A histidine on one of the target's helices sits amid the starting binder's side chains, held by both packing and hydrogen bonds. The target is a STAS/SEC14 domain-containing protein from a Caldilineaceae bacterium, possibly a single domain of it, and the binder is a nanobody, numbered sequentially along its chain. All structures and binding effects here are computed predictions, not laboratory measurements.

Target sequence: MIYKMHQSKDDIIGFHVSGKLTDADYKDVLIPELEKAIAQWGKISAFVQLEDFQGFDAQALWDDFAVAAKYHNALVRLAVVGDRAWEERATNLLKHFTRTEVKFFEPARAHRGWIWLREKEGEQEP

Starting nanobody: EVQLQASGGGLVQPGGSLRLSCAASGITFSNYLMSWYRQAPGKQREVVATIFSNGFAIYQDSVEGRFTISRDMAKNTVYLQMNSLKPEDTAVYFCNALNLADLEPDYWGQGTQVTVSS

This is the structural model for those sequences.
């Protein structure tokens, strides 16, 4: 189950993810929201909150990782909130998105994820 | 079980080309994220190129435009075509398979050495 979070604003899109993700979750929620945001802003940042996350439906995995990978250049920052057990597994996947800066936050510190995403990397070189 | 064998490394001059191969057994590519990593002396292993189940590929910035990852489903083999090689590309190259259903620890092949020097 996935839904867009109310805290989403401008070029920062939040998703709440719980249980096992299905093909419908990706097709009906994740992909349309990503495409809309990228069409409007070009580059975006994302906040993903994992709650009682139980992994992926195998079918959904194929379709949606391939589509998400298509947008790997458009995702500048990703904040992931979840248990430490999922941090290592998520890292195995997310390190392949080499153009995205990724940070992990414990559930108790979820607000720091939103703060980090709102900090613009406005400076180029030292 | 799952076995990955990387080959095709060697010594090449700057500007040259090499093609690495990773033959896989015990898996089908449809369930795995296939990738190439490299590890230079004294550095940590890093992702170089990744191919998704639908054929879409992602590259590290430093190699994009020079390296191409591809696969042959009939031979169960993943390739890395490396063109315009630079001394900075000198490393041991490894192929990797990540099970996308559970994101468990990766399967690794033995490395193949690539040396770029004049």
């Amino acid at each position: 189950m996935i839904y867009k979070m109310h805290q989403s604003k401008d070029d920062i899109i939040g998703f709440h993810v719980s249980g096992k993700l299905t093909d419908a979750d990706y097709k009906d929620v994740l992909i349309p929201e990503l495409e809309k945001a990228i069409a409007q802003w070009g580059k975006i940042s994302a906040f993903v909150q994992l709650e009682d996350f139980q992994g992926f439906d195998a079918q959904a995995l194929w379709d949606d990782f391939a589509v998400a990978a298509k947008y790997h250049n458009a995702l500048v920052r990703l904040a992931v909130v979840g248990d430490r057990a999922w941090e290592e597994r998520a890292t195995n996947l997310l390190k392949h998105f080499t153009r995205t800066e990724v940070k992990f936050f414990e559930p108790a510190r979820a607000h720091r994820g939103w703060i980090w995403l709102r900090e613009k990397e406005g400076e180029q070189e030292p | 079980e799952v076995q990955l064998q990387a080959s095709g490394g060697g010594l090449v001059q700057p500007g040259g080309s090499l093609r690495l191969s990773c033959a896989a057994s015990g898996i089908t590519f449809s369930n795995y994220l296939m990738s190439w990593y490299r590890q230079a002396p004294g550095k940590q292993r890093e992702v170089v190129a990744t191919i998704f189940s639908n054929g879409f590929a992602i590259y590290q910035d430093s190699v994009e435009g020079r390296f191409t990852i591809s696969r042959d489903m009939a031979k169960n083999t993943v390739y890395l075509q490396m063109n315009s090689l630079k001394p900075e590309d000198t490393a041991v190259y490894f192929c990797n398979a990540l099970n996308l259903a559970d994101l468990e620890p990766d399967y690794w092949g033995q490395g193949t050495q690539v040396t770029v020097s004049s």

That histidine is the target's His96. The binder's Leu33, Tyr37, Val47 and Thr50 surround it, with Tyr37 and Thr50 supplying the hydrogen bonds. CDR2 lies against the target's Phe65, Ala69 and Phe97, while CDR3 covers its Trp62 and Leu93. Acidic binder residues pair with the target's Arg89, Lys95 and Arg99. Each mutant is built on the running best and compared with it.

## Mutant 1

Q: How does Ile58Leu + Asp106Glu look for binding?

A: Promising: predicted binding improves. In CDR2, Leu58 keeps the target's His72 and Phe97 but lets go of Ala69, and the binder's Phe56 loses His72. In CDR3, Glu106 retains the salt bridge to the target's Lys95 and adds packing on Asn92, plausibly through its longer reach. Either change could be responsible, and both carry forward.

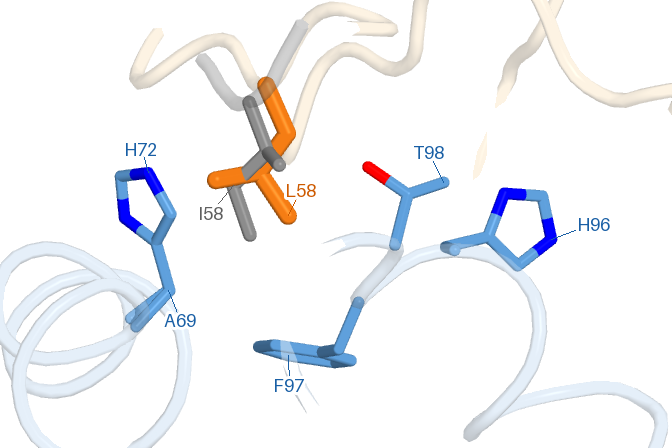
Ile58Leu near the target's Ala69, His72 and Phe97, with the old side chain gray, the new one orange and target residues blue. Throughout, dashed lines are the polar contacts of just the one model drawn; the description keeps to bonds found in a majority of the models.

## Mutant 2

Q: Is predicted binding stronger or weaker with Asn31Ser + Phe52Val + Asn54Phe?

A: Much weaker, with no reliable placement on the target. Asn31 in CDR1 has no lasting contact to lose. In CDR2, valine may be too short to replace Phe52 against the target's Phe65, Ala69 and Phe97, and a ring at 54 may crowd its Ala66.

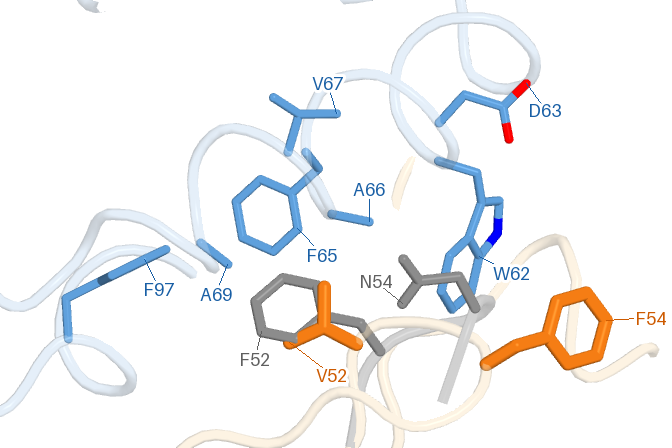
Phe52Val + Asn54Phe beside the target's Phe65, Ala66, Ala69 and Phe97.

## Mutant 3

Q: Does the binder bind the target better with Leu98Phe?

A: No, far worse in the prediction, and no convincing complex emerges. Leu98 in CDR3 rests on the target's Asn92 and Leu93. Phenylalanine is hydrophobic too, so its larger, flat ring is the likely misfit.

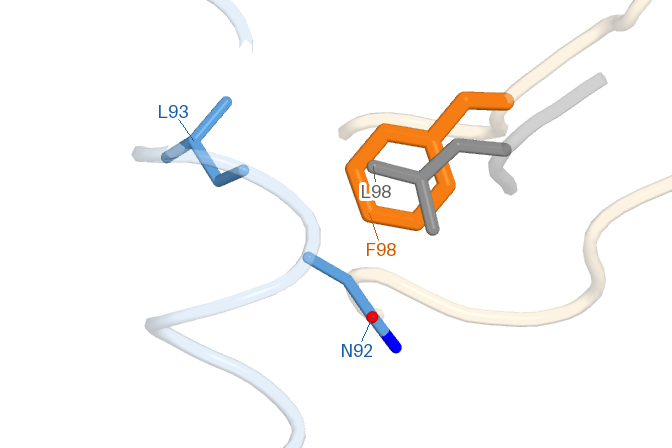
Leu98Phe next to the target's Asn92 and Leu93.

## Mutant 4

Q: Does Leu33Arg + Leu103Ala impair binding?

A: Yes, predicted binding is severely impaired, and the binder's position becomes uncertain. Arginine brings a charge where CDR1's Leu33 touches the target's His96. Alanine removes most of CDR3's Leu103, which nestles among the target's Phe56, Arg89 and Leu93. Either could be costly.

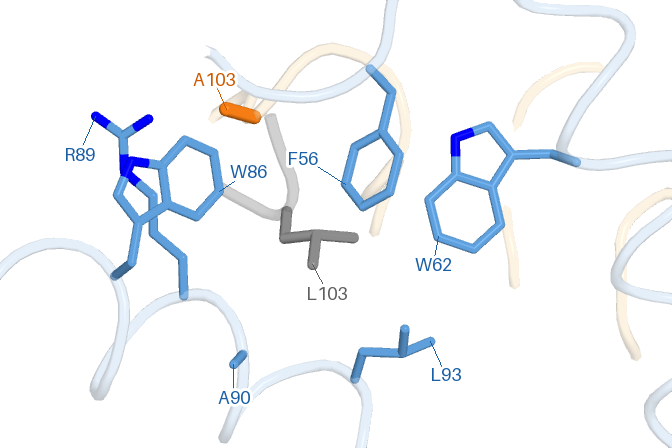
Leu103Ala, laid onto the earlier design's pose, among the target's Phe56, Arg89 and Leu93.

## Mutant 5

Q: Does Phe52Ile + Phe56Ala + Leu100Phe outperform the running best at binding?

A: No, it is predicted to underperform. Ile52 keeps the target's Phe65 but trades Ala69 and Phe97 for Trp62, and Ala56 touches Ala66 instead of Ala69 and Lys70. CDR3's Phe100 adds the target's Leu61 to Trp62. The binder's Ser35 gains a hydrogen bond to His96, while its Asn54 and Leu98 lose packing. The gains may not repay the loss of the CDR2 rings.

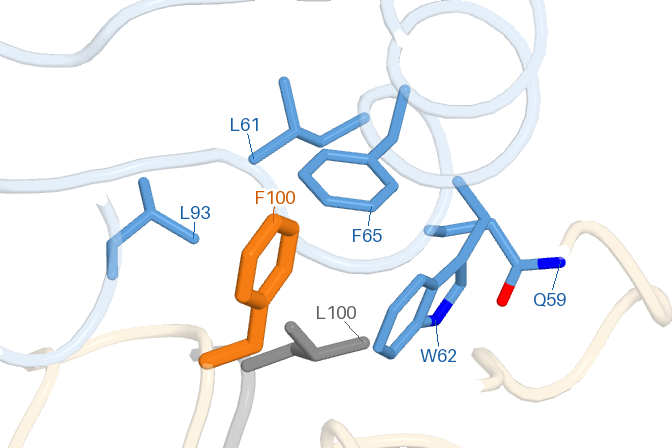
Leu100Phe by the target's Leu61 and Trp62.

## Mutant 6

Q: Does Phe52Ile + Phe56Thr + Tyr59Pro hurt binding?

A: Yes, it hurts predicted binding badly, leaving no trustworthy pose. The same CDR2 rings vanish from the target's surface around Ala69. Tyr59 only grazes the target's Thr98, but proline there could distort the binder's backbone.

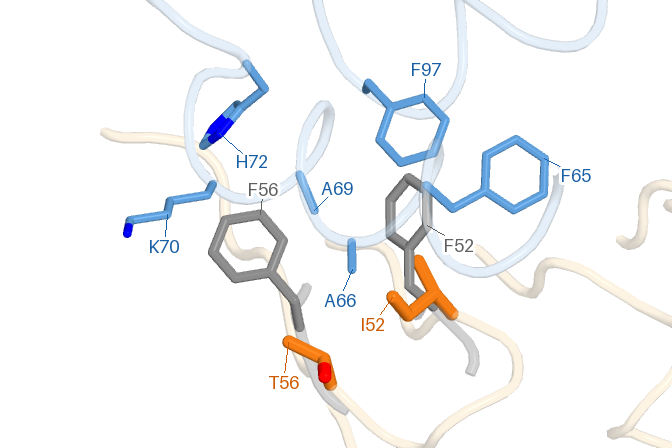
Phe52Ile + Phe56Thr facing the target's Phe65, Ala69, Lys70 and Phe97.

## Mutant 7

Q: How does Ser30His look for binding?

A: Unremarkable, with predicted binding about unchanged. Neither side chain at this CDR1 position holds a lasting contact. Elsewhere the binder's Asp61 gains packing on the target's Arg99, to no evident benefit. Ser30 stays.

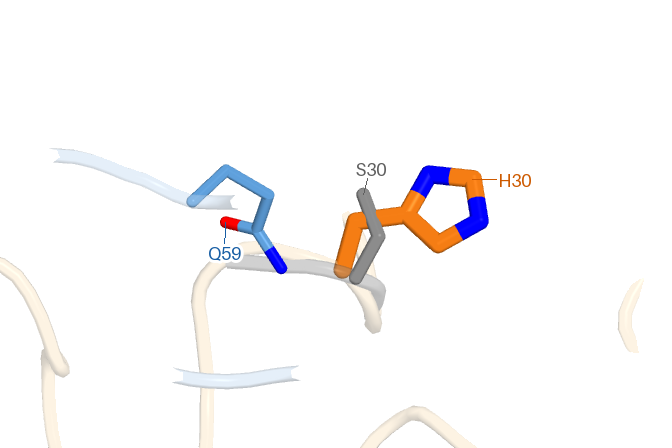
Ser30His near the target's Gln59.

## Mutant 8

Q: Pick the word for binding with Ser30Arg + Ser53Pro + Tyr59Glu: stronger or weaker?

A: Stronger, by prediction. Long, positive Arg30 forms a salt bridge with the target's Asp63. In CDR2, Pro53 lies against the target's Trp62, which serine only brushes, and Glu59 makes no lasting contact. The binder's Phe52 and Phe56 give up Ala69 and Lys70, respectively. The new contacts plausibly outweigh those losses, though no change is tested alone. All three carry forward.

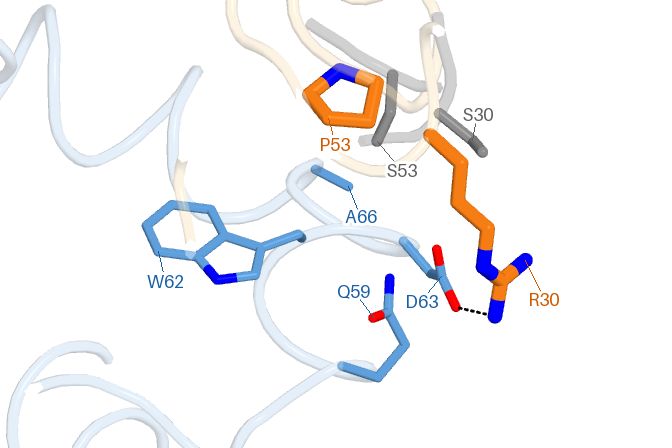
Ser30Arg + Ser53Pro beside the target's Gln59, Trp62 and Asp63.

## Mutant 9

Q: Does the binder bind better with Leu33Trp + Ser35Arg + Glu104Gln?

A: No, predicted binding is far worse, with no dependable docking. Both CDR1 changes add bulk beside the target's His96, where room may be scarce. In CDR3, glutamine lacks the charge behind Glu104's salt bridge to the target's Arg89.

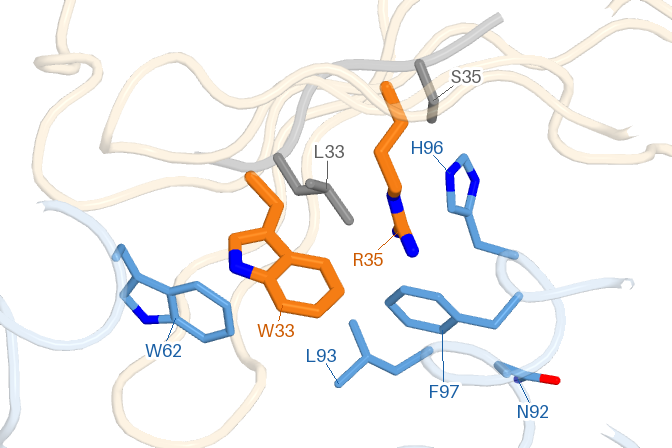
Leu33Trp + Ser35Arg around the target's His96 and Phe97.

## Mutant 10

Q: Does Ser35Asp + Thr50Val + Leu98Tyr impair binding?

A: Yes, the expected damage is large, and the binding arrangement is unresolved. Valine lacks the hydroxyl that lets CDR2's Thr50 hydrogen-bond to the target's His96, and Asp35 may bury a charge nearby. Tyr98 puts a ring where phenylalanine alone already fares badly.

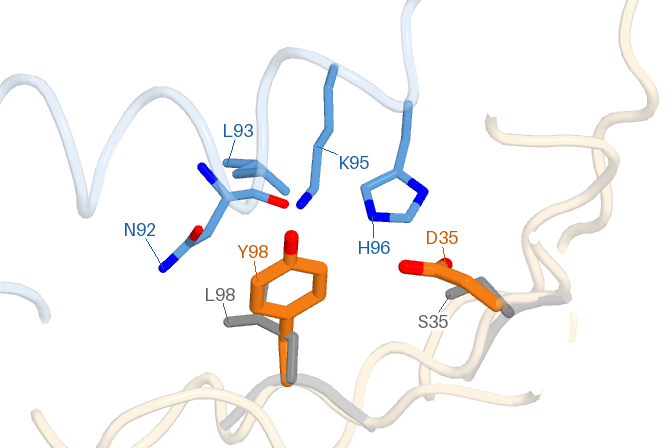
Leu98Tyr + Ser35Asp, laid onto the earlier design's pose, near the target's Asn92, Leu93 and His96.

## Mutant 11

Q: Does Phe52Ile + Pro53Trp + Asn54Trp outperform the running best?

A: No, its predicted binding falls far short, without a credible pose. Before the changes, these CDR2 residues lie against the target's Trp62, Phe65 and Phe97. Adjacent tryptophans may overfill that space, while position 52 again loses its ring.

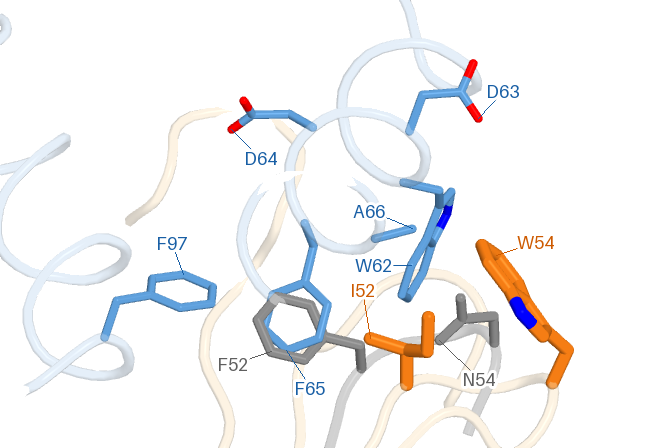
Asn54Trp + Phe52Ile near the target's Trp62, Phe65 and Phe97.

## Mutant 12

Q: Does Phe52Trp + Leu103Tyr hurt binding?

A: Yes, predicted binding suffers greatly, and the binder cannot be placed reliably. Both changes enlarge side chains that are already in contact: Phe52 with the target's Phe65 and Phe97, and Leu103 with its Phe56, Arg89 and Leu93. Crowding is plausible at either spot.

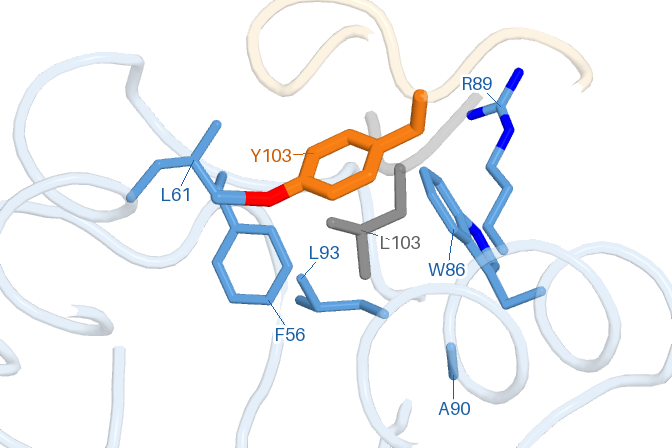
Leu103Tyr among the target's Phe56, Trp86, Arg89 and Leu93.

## Mutant 13

Q: How does Phe52Leu + Leu103Ile look for binding?

A: Poor; predicted binding deteriorates. Leu52 leaves the target's Phe65 and Phe97 and merely skims Trp62. Ile103 loses leucine's packing and its backbone hydrogen bond to the target's Asn92. The binder's Leu98 and Glu106 also leave Asn92, and the salt bridge to Lys95 breaks. Isoleucine branches closer to the backbone, which may unsettle CDR3, although Leu52 could share the blame.

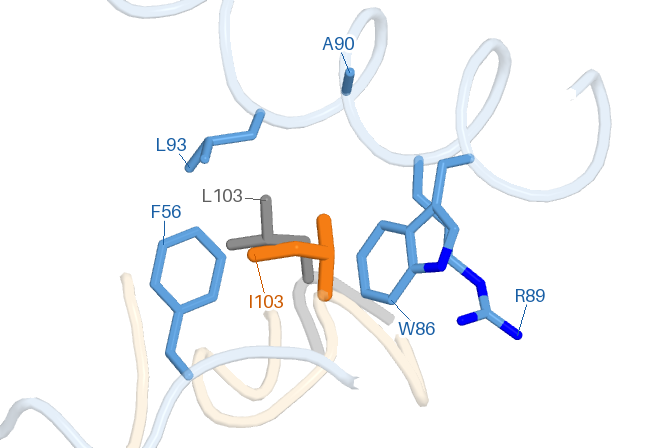
Leu103Ile by the target's Phe56, Arg89 and Leu93.

## Mutant 14

Q: Stronger or weaker binding with Asn54Gly?

A: Stronger, as modelled. Asparagine's packing on the target's Phe65 gives way to a backbone-to-backbone hydrogen bond with its Trp62. With no side chain, glycine probably lets CDR2 approach more closely, which also fits the poor showing of mutants with large rings here. Gly54 carries forward.

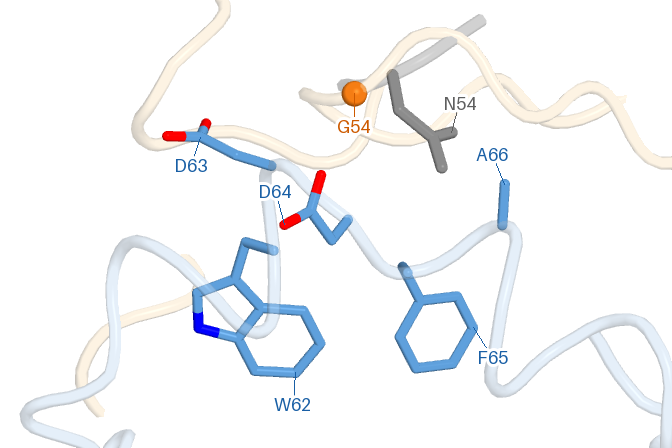
Asn54Gly alongside the target's Trp62 and Phe65.

## Mutant 15

Q: Does the binder bind better with Gly54Asn + Phe56Val + Glu106Asp?

A: No, it is predicted to bind far worse, and no pose is convincing. Two changes undo earlier ones, replacing the glycine bonded to the target's Trp62 and shortening the acid that reaches its Asn92 and Lys95. Valine also removes the binder's ring from the target's Phe65 and Ala69.

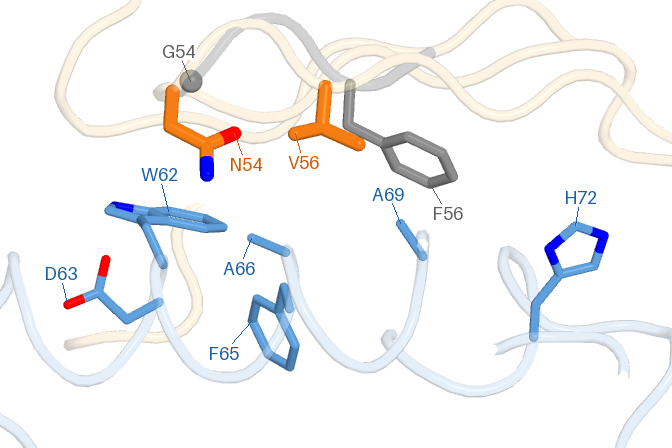
Phe56Val + Gly54Asn near the target's Trp62, Phe65 and Ala69.

## Mutant 16

Q: Does Arg30Asn + Gly54Asn + Glu106Asp impair binding?

A: Yes, predicted binding is impaired. Asn30 loses arginine's contacts with the target's Gln59 and Asp63, and Asn54 loses the backbone bond to Trp62. Asp106 still pairs with the target's Lys95 but no longer touches Asn92. The previous mutant shares two of these changes and falls further, hinting that the binder's Phe56 matters more than its Arg30.

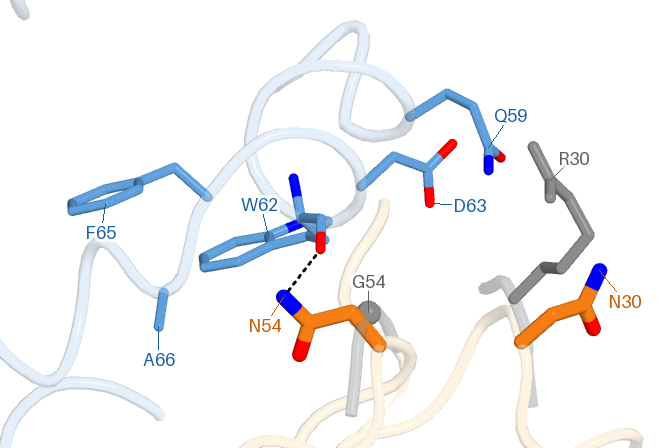
Gly54Asn + Arg30Asn beside the target's Gln59, Trp62 and Asp63.

## What this target wants

The overall best is mutant 14, carrying Ser30Arg + Ser53Pro + Asn54Gly + Ile58Leu + Tyr59Glu + Asp106Glu. It is predicted to bind far better than the start, with moderate confidence in the modelled interface.

Final nanobody: EVQLQASGGGLVQPGGSLRLSCAASGITFRNYLMSWYRQAPGKQREVVATIFPGGFALEQDSVEGRFTISRDMAKNTVYLQMNSLKPEDTAVYFCNALNLADLEPEYWGQGTQVTVSS

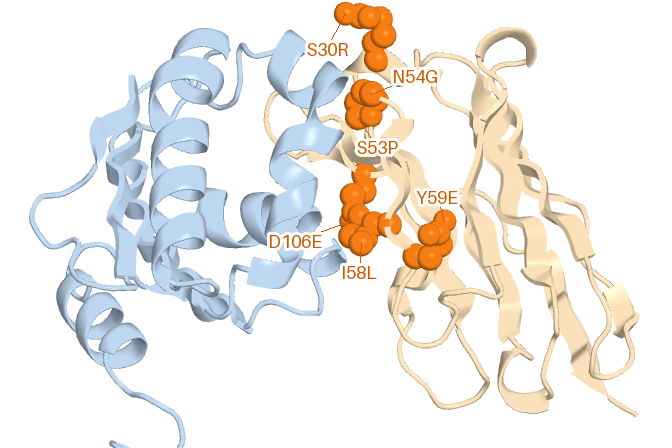
The final complex, with the target pale blue, the binder pale orange and side chains that differ from the start as orange spheres.

The predictions favor keeping the binder's Leu33, Tyr37, Val47 and Thr50 around the target's His96, combining snug packing with hydrogen bonds. In CDR2, they favor phenylalanine at 52 and 56 and leucine at 58, covering the target's Phe65, Ala69, His72 and Phe97, with compact Pro53 and Gly54 against its Trp62. In CDR3, leucines at 98 and 103 suit the surface around the target's Leu93.

Complementary charges complete the interface: the binder's Arg30 meets the target's Asp63, Glu104 meets Arg89, Glu106 meets Lys95, and Asp61 and Glu64 meet Arg99.

The predictions argue against rings at binder position 98, added bulk or charge near the target's His96, large side chains at binder positions 53 and 54, and replacing the binder's Phe52, Phe56 or Leu103. Only the preferences for Leu98 and Gly54 rest on single changes, so the others are less certain.